# Editing a nanobody against PDZ and LIM domain protein 2

The starting design was a 117-residue nanobody set against the strands and neighbouring helices of its target, PDZ and LIM domain protein 2 joined to a C-terminal peptide from Nonstructural protein 1.

Target: MALTVDVAGPAPWGFRITGGRDFHTPIMVTKVAERGKAKDADLRPGDIIVAINGESAEGMLHAEAQSKIRQSPSPLRLQLDRSTIESEV

Starting design: QVQLQESGGGLVQPGGSLRLSCAASGSISSIDALGWYRQAPGKQREPVAISITEGVTYYAEPVKGRFTISRDNAQNKVYLQMNSLKPEDTAVYYCWLFNDDTYKRSWGQGTQVTVSS

Numbering is sequential along each chain, without an antibody scheme. All structures and binding outcomes here were computed, and none was measured.

The binder's CDR3 gathered Trp96, Phe98 and Arg105 around target Phe23, whose backbone hydrogen-bonded to framework Tyr37. Binder Asp32, Asp100 and Asp101 formed salt bridges with target Arg16. In CDR2, Ile52 and Tyr58 together covered target Thr25, Pro26, Met28 and Thr30.

## 1. D32E/F98G/D100Y/D101F

D32E/F98G/D100Y/D101F was predicted to impair binding severely relative to the start. It replaced the aspartates around target Arg16 and removed the ring lying against target Thr18, Phe23 and His62. Either loss could have mattered, but the variant could not be placed reliably.

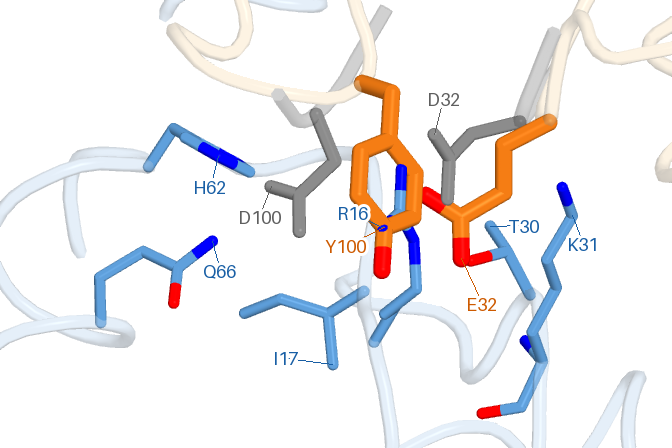
D100Y and D32E are overlaid on the earlier pose near target Arg16, Thr30 and Gln66, with old side chains gray, new ones orange and target residues blue. Only one of the repeated predictions is pictured each time, with dashes for its possible hydrogen bonds; the text counts only contacts that most of the models share.

## 2. Y59I/R105Y

Y59I/R105Y also came out far behind in the prediction. CDR2 Tyr59 had made no lasting contact, whereas binder Arg105 had touched target Phe23 and hydrogen-bonded to the backbone of target Asp22. No dependable arrangement emerged to show what the replacements did.

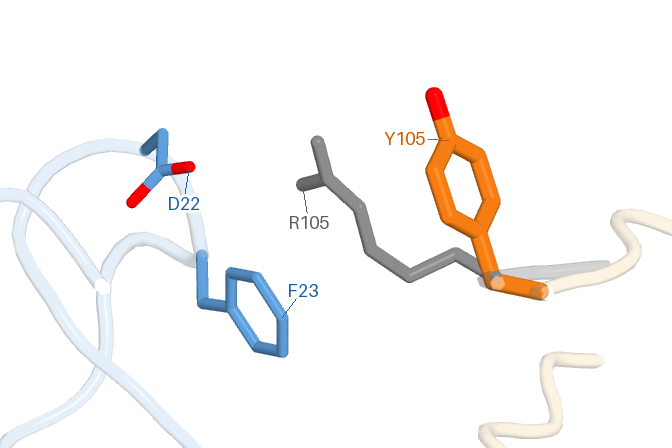
R105Y is overlaid on the earlier pose beside target Asp22 and Phe23.

## 3. F98A/D100R/D101P/Y103D

Predicted affinity was lower with F98A/D100R/D101P/Y103D. Every edited CDR3 position lost its contacts, including those of Tyr103 with target Gln66 and Arg70. Alanine was probably too short to replace the ring, and arginine a poor partner for the positive target Arg16.

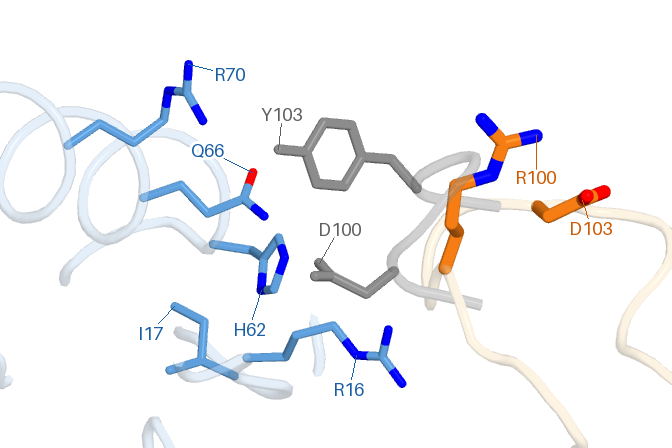
D100R and Y103D are shown with target Arg16, Gln66 and Arg70.

## 4. S30N/F98Q

S30N/F98Q left predicted affinity about level, so the start remained the best design so far. Binder Gln98 exchanged packing against target Phe23 and His62 for hydrogen bonds to target Thr18 and the Ile17 backbone, suggesting that this site accepted polar groups. In CDR1, position 30 lost its backbone hydrogen bond to target Lys31.

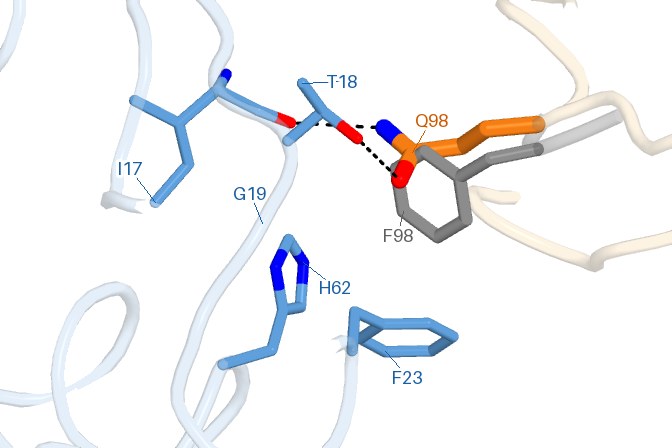
F98Q is shown among target Ile17, Thr18, Phe23 and His62.

## 5. W96E/D101K

W96E/D101K was expected to reduce affinity sharply. Binder Glu96 only grazed target Phe23, where tryptophan had packed, and binder Lys101 put a positive charge beside target Arg16 in place of a salt bridge. Lost aromatic packing and repulsion may both have contributed.

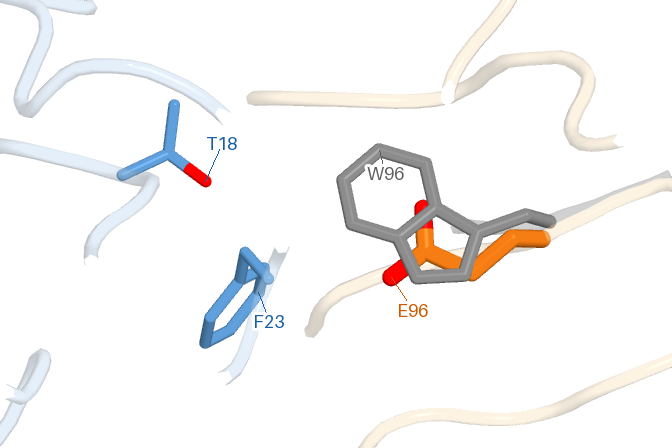
W96E appears beside target Thr18 and Phe23.

## 6. I31T/I52M/T57N/F98T

I31T/I52M/T57N/F98T was expected to be a much weaker binder. Of the binder residues replaced, Ile52 and Phe98 had supplied the packing, while Ile31 and Thr57 had offered little or none. Disturbed packing was plausible, though the new complex was too uncertain to interpret.

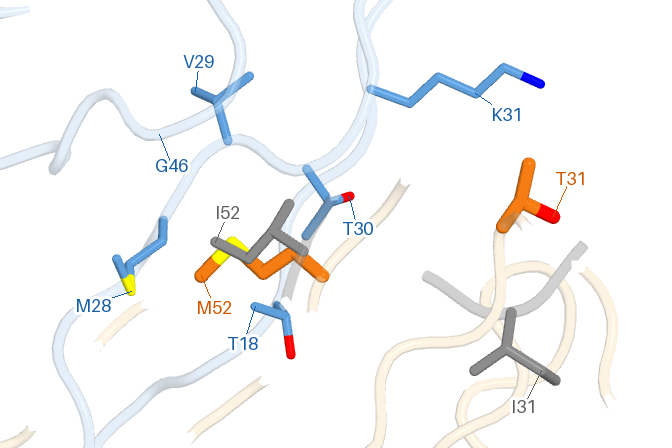
I52M and I31T appear with target Met28, Thr30 and Lys31.

## 7. S30G/D32V

With S30G/D32V in CDR1, predicted affinity was far lower. Binder Val32 still rested on target Thr30 but, lacking a carboxylate, neither hydrogen-bonded to it nor paired with target Arg16. Binder Gly30 lost the backbone bond to target Lys31.

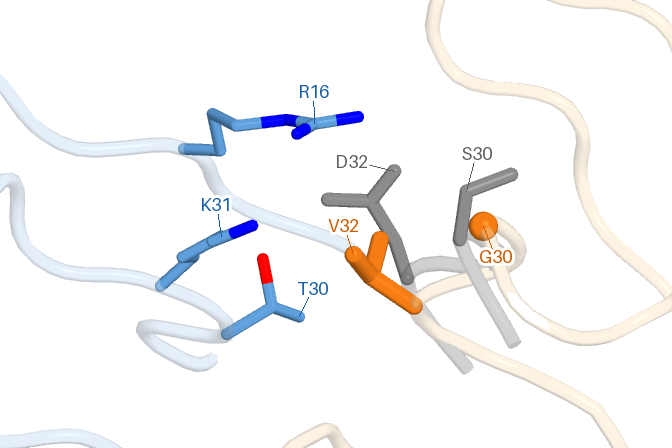
D32V and S30G are drawn with target Arg16, Thr30 and Lys31.

## 8. T53F/D101T

T53F/D101T fell far behind in the prediction. CDR2 Phe53 gained packing against target Pro45, but binder Thr101 gave up the salt bridge to target Arg16, and contacts with target Thr18, Lys31 and Gln66 were lost elsewhere. The added hydrophobic contact apparently could not compensate.

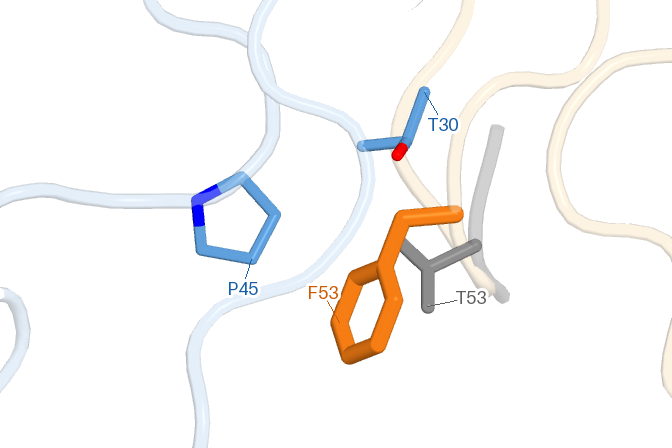
T53F is drawn near target Thr30 and Pro45.

## 9. Y59Q/R105I

Y59Q/R105I was predicted to impair binding greatly. Binder position 59 stayed out of contact, while Ile105 kept neither of arginine's links to target Asp22 and Phe23. That loss was a plausible cause, but as in design 2, an indirect effect of replacing binder Tyr59 could not be excluded.

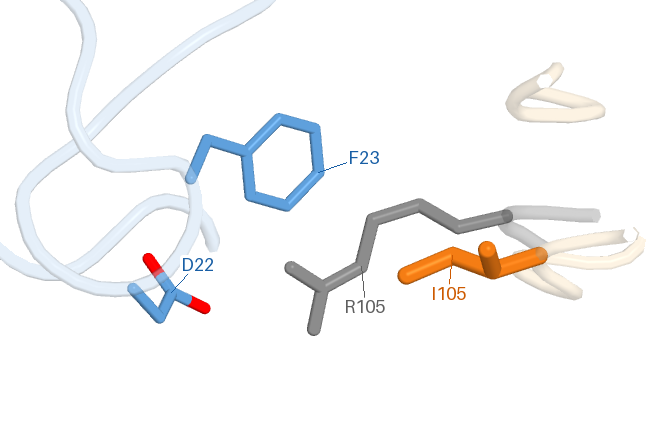
R105I is shown with target Asp22 and Phe23.

## 10. I31V/F98H

I31V/F98H was predicted to improve binding, and both edits were carried forward. Binder His98 kept ring packing against target Thr18 and Phe23 and added a hydrogen bond to that threonine, seemingly combining the merits of phenylalanine and glutamine. Binder Val31, like isoleucine, only brushed target Lys31, though its share was not isolated. Nearby, binder Asp100 traded its salt bridge for a hydrogen bond to target His62.

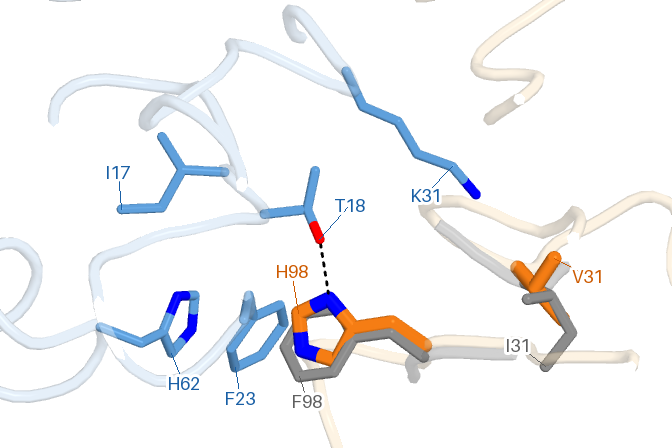
F98H and I31V are shown with target Thr18, Phe23 and Lys31.

## 11. D32E/Y58R

Against the new best design so far, D32E/Y58R was expected to reduce affinity substantially. Binder Glu32 preserved the bonds to target Arg16 and Thr30. Binder Arg58 lay against target Met28 and Ile48 but left Pro26. A charged side chain may have suited that nonpolar patch poorly, although the contacts did not fully explain so large a drop.

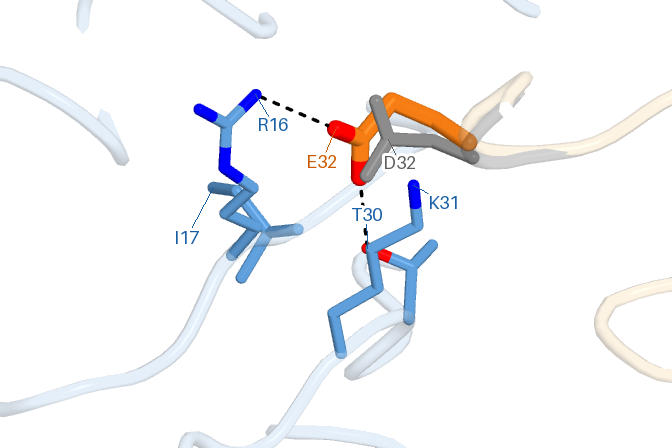
D32E appears with target Arg16, Thr30 and Lys31.

## 12. A33N/T53N

Predicted affinity was much lower for A33N/T53N. CDR1 Asn33 still met target Thr18, and CDR2 Asn53 gained a hydrogen bond to the backbone of target Thr30. However, the nanobody shifted and its Asp32 lost hold of that same threonine, perhaps because the larger side chains needed room.

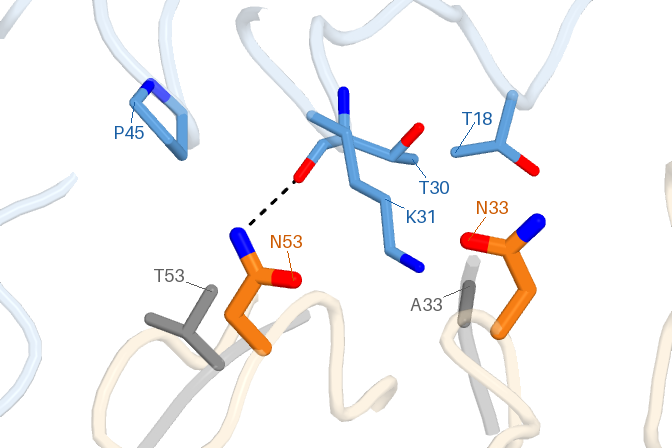
A33N and T53N appear near target Thr18, Thr30 and Pro45.

## 13. Y103N/R105Q

Y103N/R105Q came out ahead in the prediction and was kept. Binder Asn103 lost the hydrogen bond to target Arg70, while Gln105 lost the one to target Asp22 but stayed against Phe23. Meanwhile, binder Asp100 gained packing with target Arg16 and Ile17 and a bond to the latter's backbone. The smaller side chains may have let CDR3 settle more closely.

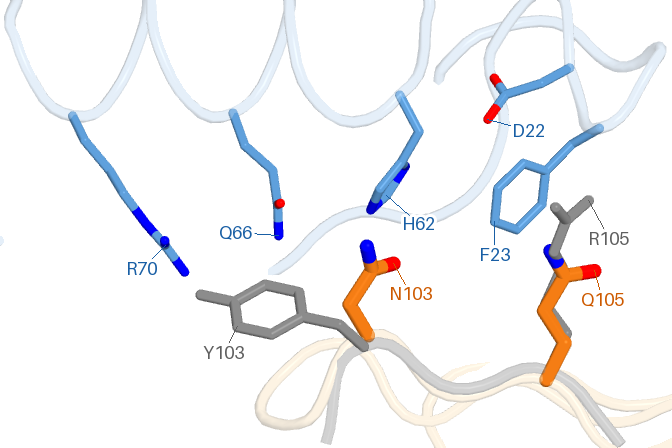
R105Q and Y103N are drawn with target Asp22, Phe23, Gln66 and Arg70.

## 14. G55A/Y58W/N99I/D100Y

G55A/Y58W/N99I/D100Y was expected to enhance affinity and became the best design so far. Binder Trp58 covered target Thr25 as well as Pro26 and Met28. Binder Tyr100 spread across target Arg16, Ile17, His62 and Gln66, remaining hydrogen-bonded only to the last. Binder Ala55 stayed out of contact, and Ile99 lost asparagine's bond to target Arg16.

Broader aromatic packing probably helped, though no edit was tested alone. D100Y had also appeared in design 1, so a poor combination need not rule out each of its edits.

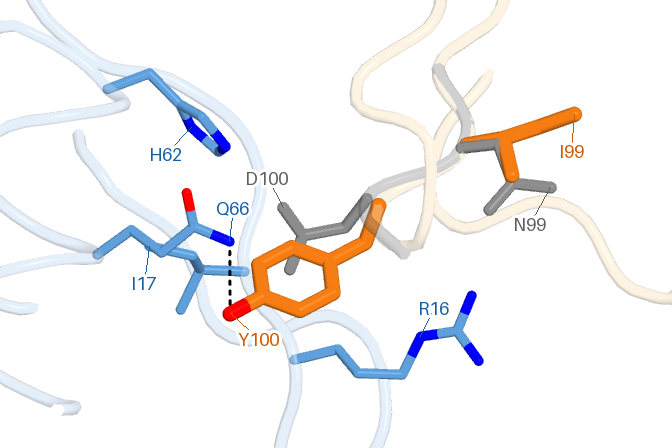
D100Y and N99I are drawn with target Arg16, Ile17, His62 and Gln66.

## 15. I52S/Y100Q

I52S/Y100Q was expected to be a far weaker binder. Its Gln100 bonded to the backbone of target Ile17 but no longer reached His62 or Gln66. Its Ser52 still touched target Thr30, with less nonpolar surface to offer. The new hydrogen bond seemed a poor exchange for packing.

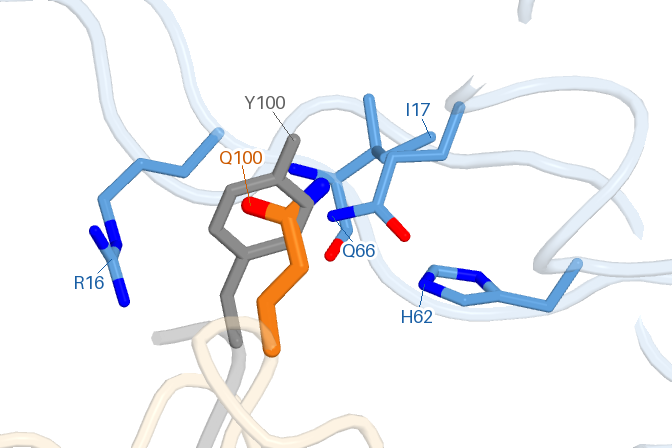
Y100Q is shown among target Arg16, Ile17, His62 and Gln66.

## 16. S29R/S30L/I50M/V56T

S29R/S30L/I50M/V56T was predicted to impair binding heavily. Binder positions 29, 30 and 56 remained at the fringe, while CDR2 Met50 reached target Met28 in addition to Thr25. Elsewhere, binder Val31 lost a backbone bond to target Lys31, and Tyr100 lost its packing with target His62 and its bond to Gln66, suggesting indirect damage.

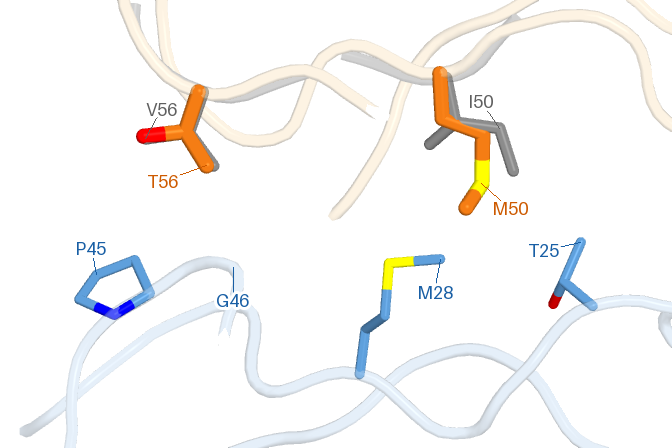
I50M and V56T are shown with target Thr25, Met28, Pro45 and Gly46.

## The resulting design and what the target wants

Design 14 was the best overall, far ahead of the start in the prediction and with a confidently modelled interface. It carried I31V/G55A/Y58W/F98H/N99I/D100Y/Y103N/R105Q.

Final design: QVQLQESGGGLVQPGGSLRLSCAASGSISSVDALGWYRQAPGKQREPVAISITEAVTWYAEPVKGRFTISRDNAQNKVYLQMNSLKPEDTAVYYCWLHIYDTNKQSWGQGTQVTVSS

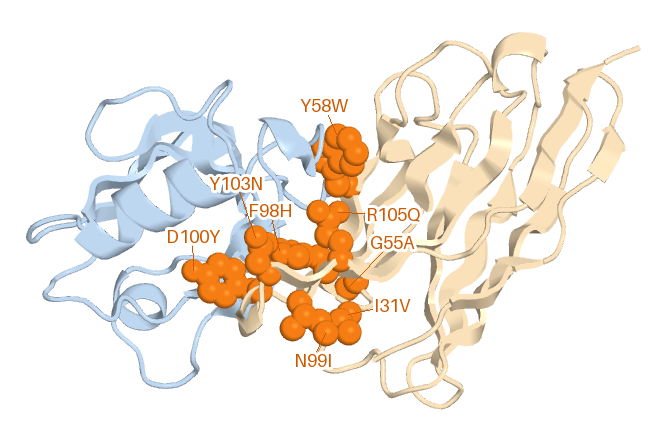
The whole final complex is shown with the target pale blue, the binder pale orange and side chains that differ from the start as orange spheres.

Because edits always came in groups, preferences at single positions remain inferences. The predictions favored broad aromatic side chains on the binder: Trp58 over target Thr25, Pro26 and Met28, and Tyr100 spanning target Arg16, Ile17, His62 and Gln66. Around target Phe23, they favored binder Trp96, Gln105 and His98, a ring that could also hydrogen-bond to target Thr18. Binder Asp32 and Asp101 supplied negative charge for target Arg16, while small Ala33, nonpolar Ile50 and Ile52, and the unedited framework residues Tyr37 and Pro47 filled out the binder's surface.

The predictions disfavored designs that replaced those aspartates, put positive charge near target Arg16, shrank binder position 98 to glycine, alanine or threonine, or removed the rings at binder positions 58, 96 or 100. Extra contacts at the rim brought no predicted benefit when central ones were lost.